Design review of a nanobody against a LytTR family protein

An arginine in one of the target's helices stands out at this site, touched by all three CDR loops of the starting nanobody. The target is a LytTR family DNA-binding domain-containing protein from an unclassified Bifidobacterium.

Target sequence: MNVDFQSDSDLRNDQIRVVVHAAKPTGEVTRLLRGIAALEQEVSSIVSVQSGGRLEVVRKNDIVAIEIDGELLLLKIFDSDAQQYRDNASAEPASEEPVSSPRIRTLAIKDGLAHFAKCLSKADFVRVSRQVIINLRYLQSLEISYSGNMMAKLSGGVTETVSRHYVTNLRKLLGA

Starting nanobody: EVQLVESGGGLVQAGGSLRLSCVASGIIIVVVEMAWYRQPPGNERDWVATIYRSKITYADSVKGRFTVSRDNAKNTLYLQMNSLEPEDTATYYCWDENRRIWGQGTLVTVSS

The predicted pose of the binder on its target:
């Protein structure tokens, strides 16, 4: 099996086209196409970021919120590994109750909010102000605040102000 | 704080039906990837079905017999189980995929 790379300027930067050439659509070709699809799903579910001189691999679905802080983005990341390990019945017996509240770890990265957001699902990640994107999967409640603003309470004790200009779109995405 | 509470389990004869409920608090269920799993006695947990927004997928072993639905106003996930067989005997769990949180489970026993 030969594998080649060729640049194609007609594709978007986040788009890959794979063409499998074979004499017949055998079971081996089918398994190969399934493996490629599974790999793409795994790779598209993560993002690599540079933080503190280290390369960090982050699951996109673990990102709770993204905030601008000066020239940096703060990624608020849900520590699902600790929770998953405690609740996994197939691993070592977990304790009968949670040990502590879920943790949020923060990564500081050098990037622009709009640029970083290009790699994120628009169904899940919603801008709620000029400085903040939240992940709807972690939204616990929306509370009324002054002047048409709202407060979004997210998992792990994260809170974010939803500016009034963004409130209507957010409500629509929640089915309200 | 997130809680998932299953109910509706019990003893039922083969061919019967049950409807399980999972009441969620601390999340907005329509925007969360939720799943049903089951753990037969002495076995590992098996995936049953997943729902996220409008997309629902099922394990082959339950297609056509089990139906997942959701009531967004009550923040409740449902599993309608029809044509039950003894092999469906298990503790059924609701699962929040994002937070990796299980409910406490509800036992379904299907007698022959």
């Amino acid at each position: 099996m030969n594998v080649d790379f060729q640049s194609d300027s007609d594709l978007r930067n986040d788009q890959i086209r794979v063409v499998v050439h074979a004499a017949k659509p055998t079971g081996e070709v089918t398994r190969l196409l399934r493996g490629i699809a599974a790999l793409e799903q795994e790779v598209s579910s993560i993002v690599s970021v540079q933080s503190g001189g280290r390369l960090e691999v982050v699951r996109k679905n673990d990102i709770v919120a993204i905030e601008i802080d000066g020239e940096l983005l703060l990624l608020k990341i849900f520590d699902s590994d600790a929770q998953q390990y405690r609740d996994n019945a197939s691993a070592e017996p977990a304790s009968e109750e949670p040990v502590s509240s879920p943790r949020i770890r923060t990564l500081a990265i050098k990037d622009g909010l709009a640029h970083f957001a290009k790699c994120l699902s628009k169904a899940d990640f919603v801008r709620v102000s000029r400085q903040v994107i939240i992940n709807l999967r972690y939204l616990q409640s929306l509370e009324i605040s002054y002047s048409g603003n709202m407060m979004a309470k997210l998992s792990g004790g994260v809170t974010e102000t939803v500016s009034r200009h963004y409130v209507t779109n957010l409500r629509k995405l929640l089915g309200a | 704080e997130v809680q998932l509470v299953e109910s509706g389990g019990g003893l039922v004869q083969a061919g019967g039906s049950l409807r399980l409920s999972c009441v969620a608090s601390g999340i907005i269920i329509v925007v969360v990837e939720m799943a049903w799993y089951r753990q037969p006695p002495g076995n590992e947990r098996d995936w049953v079905a997943t729902i996220y927004r409008s997309k629902i997928t099922y394990a082959d072993s339950v297609k056509g017999r089990f139906t997942v639905s959701r009531d967004n106003a009550k923040n409740t996930l449902y599993l309608q189980m029809n044509s039950l067989e003894p092999e469906d005997t298990a503790t059924y769990y609701c699962w929040d995929e994002n937070r990796r949180i299980w409910g406490q489970g509800t036992l379904v026993t299907v007698s022959s």

Both chains are numbered sequentially, without an antibody scheme. All structures and binding effects here are computed rather than measured, and may be mistaken.

That arginine, R137, forms a salt bridge with binder E33 and lies against binder Y52 and N98. Nearby, binder I28 and V31 cover target L136, L139 and Q140, while binder R99 rests on target F78 and Y138. Each step mutates the parent sequence, meaning the best design so far.

1. I27V, V32Q and E33D in CDR1, with R53Y in CDR2, are predicted to impair binding greatly. In the parent, E33 pairs with target R137 and R53 hydrogen-bonds to the target backbone at A123 and L173, while binder I27 and V32 make only glancing contact. The variant cannot be placed reliably, so the cause is unresolved.

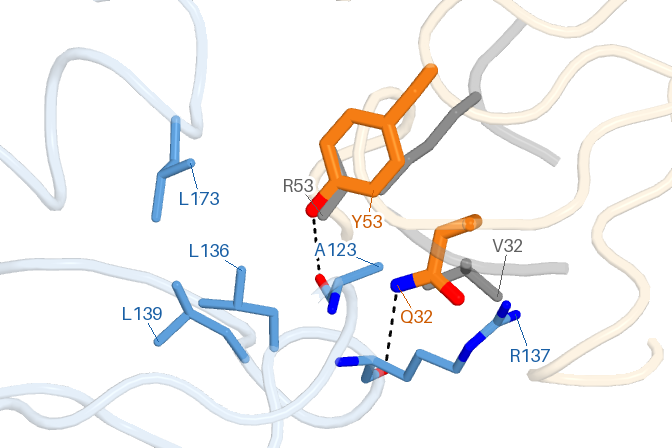
R53Y and V32Q near target A123, R137 and L173, with old side chains gray, new ones orange and target residues blue. These views use one predicted model apiece and draw its polar contacts as dashes; the discussion ignores those that don't recur across predictions.

2. With V31L in CDR1, predicted binding is much stronger. Valine contacts target L136, whereas the longer leucine also reaches L139 and L174, probably filling this hydrophobic patch better. Elsewhere, binder R53 gains a salt bridge to target D124, and binder R99 loses its hydrogen bond to the backbone of target Y138. This becomes the parent sequence.

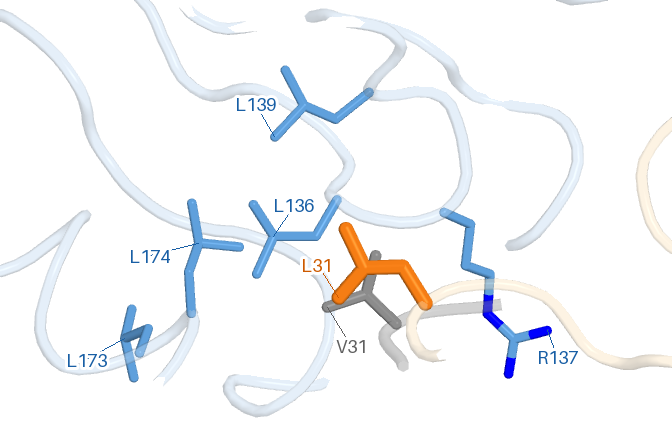
V31L beside target L136, L139 and L174.

3. For I28Y in CDR1 and N98W in CDR3, the predicted effect is strongly negative. The parent's I28 sits against target L139 and Q140, and its N98 against target R137 and Y138. Bulky rings may crowd these surfaces, but there is no dependable model to confirm it.

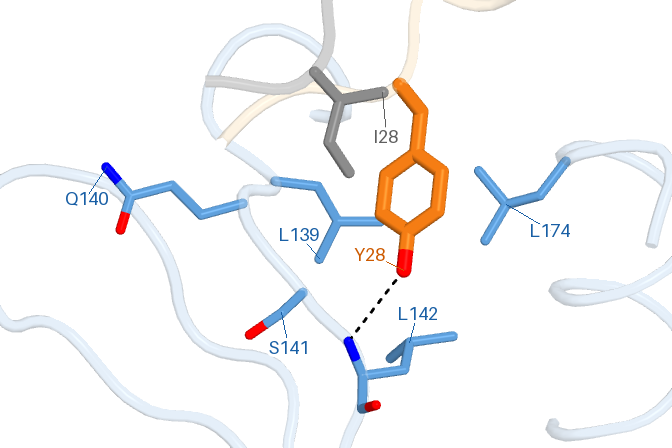
I28Y near target L139, Q140 and S141.

4. The combination of L31V, E33Y, R53Y and R99Y is far inferior by the score. It shortens the binder's new leucine and removes the charged partners of target R137 and D124, along with the arginine lying on target F78 and Y138. Any of these could matter, and the variant's placement is uncertain.

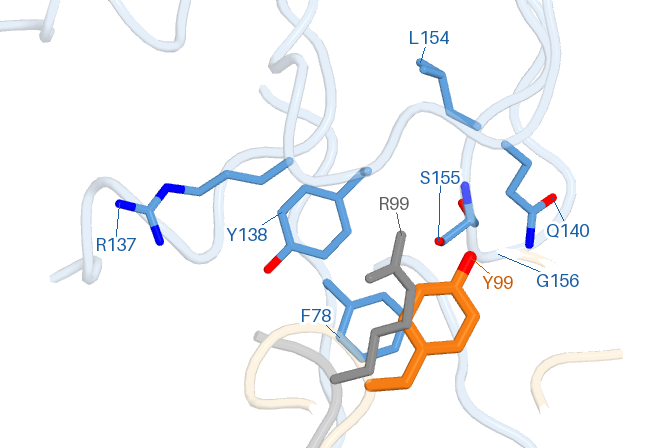
R99Y laid onto the parent's pose, near target F78, Y138 and S155.

5. E33D alone leaves predicted binding about the same. The shorter aspartate still forms the salt bridge with target R137, suggesting that either acid can reach, and that this mutation does not by itself explain step 1. The parent sequence keeps E33.

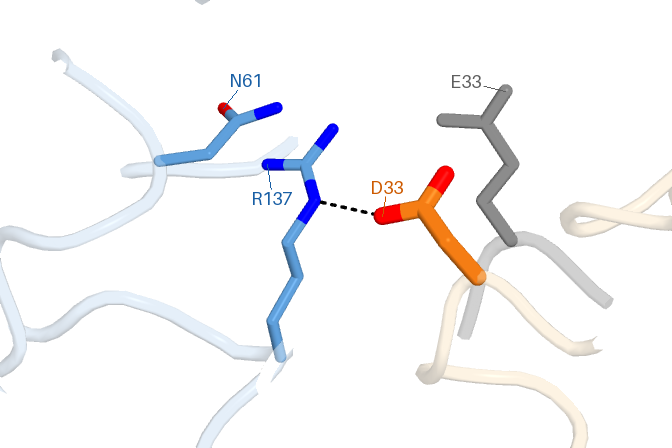
E33D with target N61 and R137.

6. Under I28M, L31F, N98L and R99S, predicted binding is much weaker. These alter both the CDR1 contacts with the target's leucines and the CDR3 contacts around target Y138. Serine is probably too short to replace arginine's packing, but no trustworthy pose emerges and the effects cannot be separated.

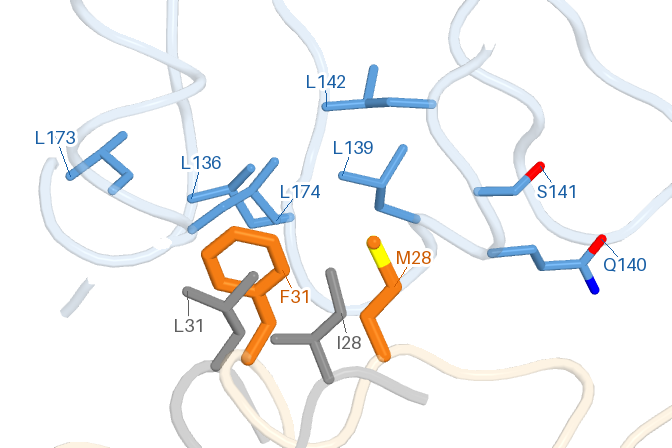
L31F and I28M near target L136, L139, Q140 and L174.

7. G26K in CDR1 and Y52H in CDR2 are predicted to improve binding. Binder position 26 keeps its backbone hydrogen bond to target Q140. The smaller histidine preserves tyrosine's packing and hydrogen bond with target R137, but loses the bond to target D124. These contacts do not explain the gain, and neither mutation can be credited alone. Both enter the parent sequence.

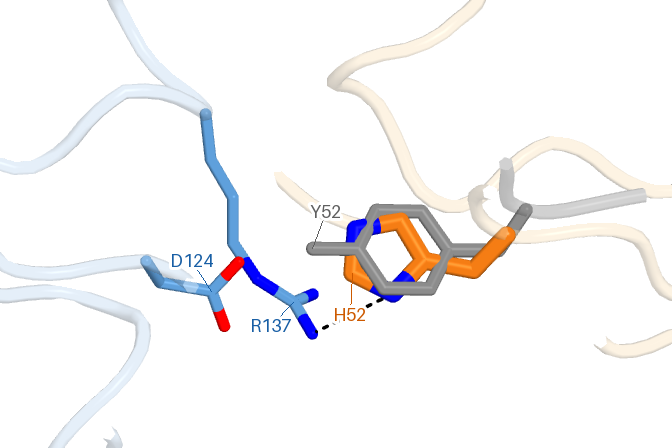
Y52H with target D124 and R137.

8. R100Q in CDR3 has a large negative predicted effect. Glutamine retains the packing and hydrogen bond at target S80 and removes a positive charge close to target R59, but gives up the salt bridge with target D62. That attraction apparently outweighs the repulsion.

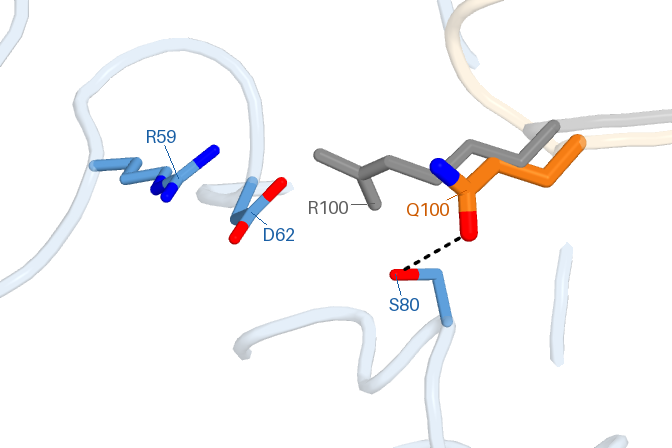
R100Q among target R59, D62 and S80.

9. R100Y is inferior to the parent by the score. Tyrosine lies against target S80 and hydrogen-bonds to target R59 and D62, while binder E97 gains a salt bridge to that same R59. These contacts may explain why the loss is smaller than with glutamine, yet they seem not to replace arginine's ion pair. Binder R100 stays.

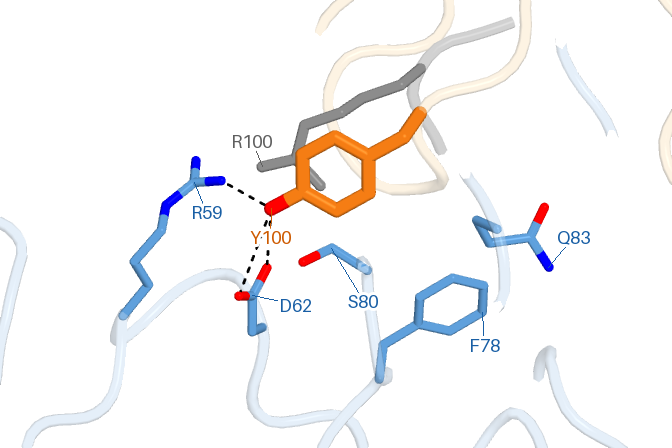
R100Y near target R59, D62 and S80.

10. Together, K26L, L31F, R53V and R100E are predicted to impair binding severely. The model settles on no reliable arrangement. Judging from the parent, glutamate could repel target D62, valine cannot reproduce arginine's polar contacts with target A123 and D124, and phenylalanine may overfill the leucine patch.

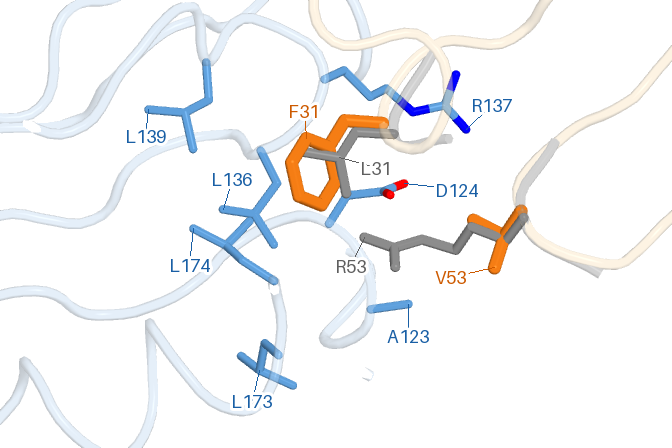
L31F and R53V laid onto the parent's pose, near target A123, D124, L136 and L174.

11. For V30A, V32T and M34I in CDR1, with N98P in CDR3, the predicted effect is positive. Binder positions 30 and 34 have no persistent target contact before or after, and 32 only brushes target R137. Proline keeps asparagine's packing against target R137 and Y138 and its backbone hydrogen bond to the latter. As the pose shifts, binder H52 gains a hydrogen bond to target D124 and binder R99 settles against target S155. Altered loop shape or stiffness may be responsible, though no mutation is isolated. All four join the parent sequence.

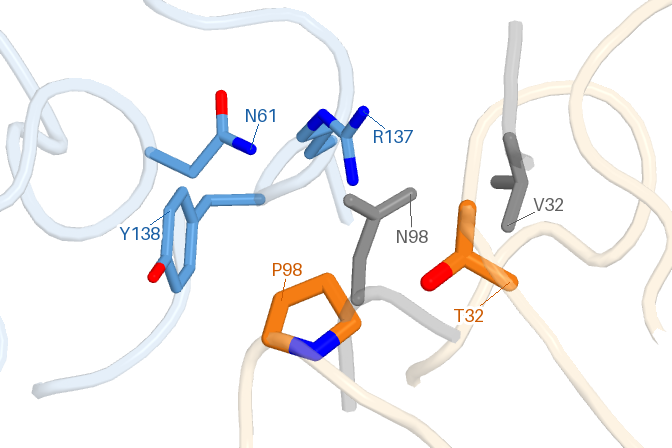
N98P and V32T with target N61, R137 and Y138.

12. P98I with R99M makes predicted binding far weaker. In a shifted pose, isoleucine adds contact with target N61 but lacks the backbone hydrogen bond to target Y138. Methionine still covers target F78, Y138 and S155, without arginine's hydrogen bonds to S155 and the R137 backbone. Packing alone seems insufficient here.

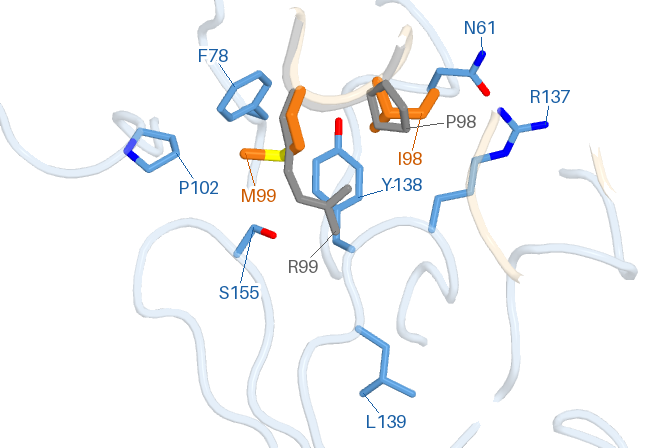
R99M and P98I near target N61, F78, Y138 and S155.

13. L31I is much inferior by the score. Isoleucine touches the same target residues as leucine, L136, L139 and L174, so the contacts leave the loss unexplained. Its branch next to the backbone may suit the patch or the loop less well.

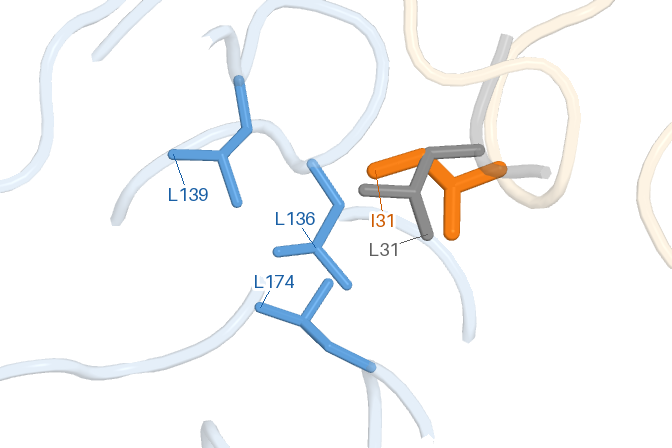
L31I beside target L136, L139 and L174.

14. L31V, T32E, P98E and I101V are predicted to impair binding sharply. The parent's T32 and I101 merely graze target R137 and Y85, respectively, while its L31 and P98 are packed into the interface. A shorter hydrophobic side chain and the cost of burying new acids are plausible causes, but the variant has no credible pose to inspect.

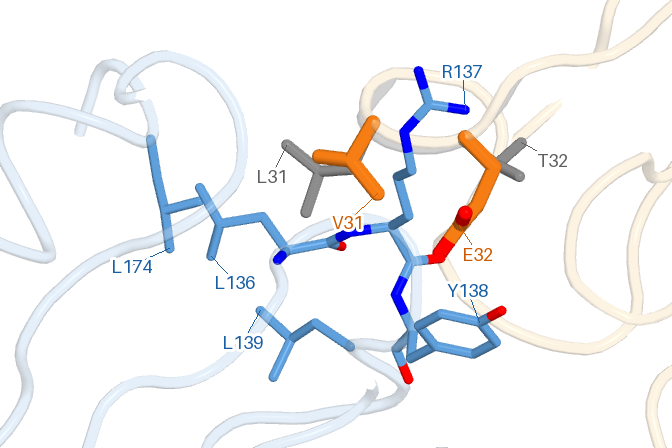
L31V and T32E laid onto the parent's pose, near target L136, R137 and L139.

15. The predicted effect of I28E and R53K is strongly negative. Glutamate scarcely reaches target L139 and Q140, where isoleucine packs, and binder R99 loses its packing against target S155. Lysine keeps the hydrogen bond to the backbone of target A123 and adds packing there. Lost hydrophobic contact at binder position 28 is therefore the likelier cause, though it is not tested alone.

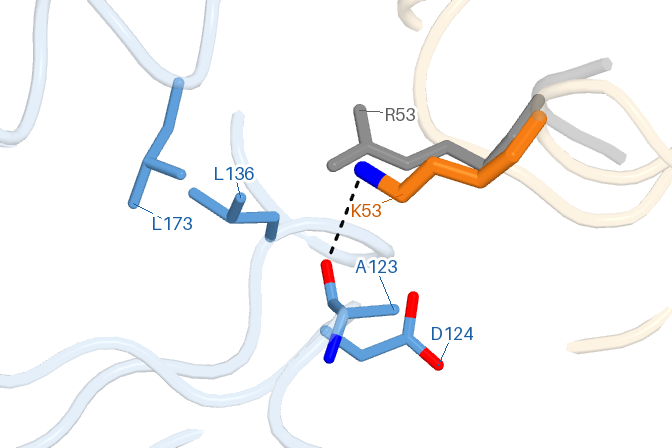
R53K near target A123, D124 and L173.

16. With L31V and P98V, predicted binding is far weaker. Binder position 31 no longer reaches target L139, and position 98 loses its backbone hydrogen bond to target Y138. The pose moves, giving binder T32 packing and a hydrogen bond at target R137, but costing binder R100 its salt bridge to target D62 and hydrogen bond to target S80. Step 2 suggests that L31V contributes to the loss.

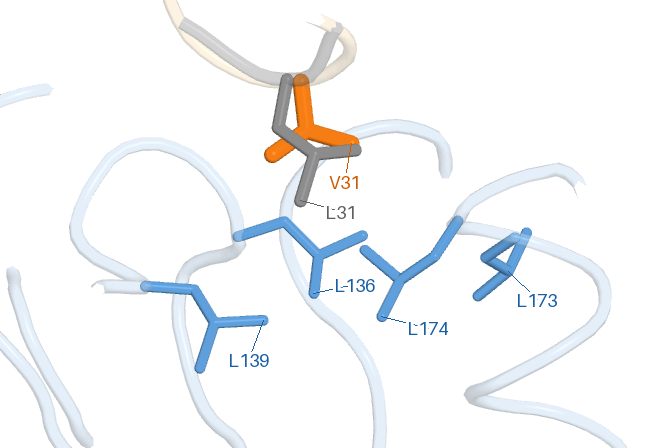
L31V beside target L136, L139 and L174.

The best design comes from step 11 and carries G26K, V30A, V31L, V32T, M34I, Y52H and N98P. Its predicted binding is far stronger than that of the starting nanobody, and its interface is modelled with confidence.

Final sequence: EVQLVESGGGLVQAGGSLRLSCVASKIIIALTEIAWYRQPPGNERDWVATIHRSKITYADSVKGRFTVSRDNAKNTLYLQMNSLEPEDTATYYCWDEPRRIWGQGTLVTVSS

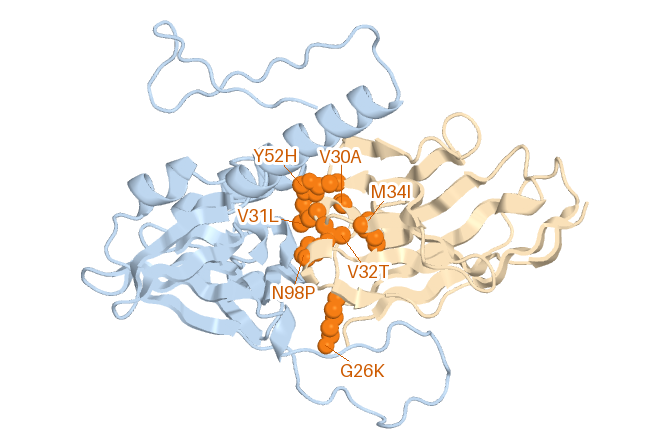
The whole final complex, with the target pale blue, the binder pale orange and side chains that differ from the start as orange spheres.

For this target, the predictions favor hydrophobic CDR1 contacts supported by charged and polar ones. The clearest preferences are leucine at binder position 31, facing target L136, L139 and L174, and arginine at binder position 100, facing target D62. Either acid serves at binder position 33 opposite target R137.

Less directly, the combined mutations support binder I28 on target L139, H52 between target D124 and R137, a hydrogen-bond donor at binder position 53 for the target A123 backbone, and binder P98 and R99 for packing and hydrogen bonds around target Y138. The predictions argue against valine or isoleucine at binder position 31 and against losing the positive charge at 100. More tentatively, they disfavor an acid at 28 and replacements at 98 and 99 that keep the packing but sacrifice the hydrogen bonds.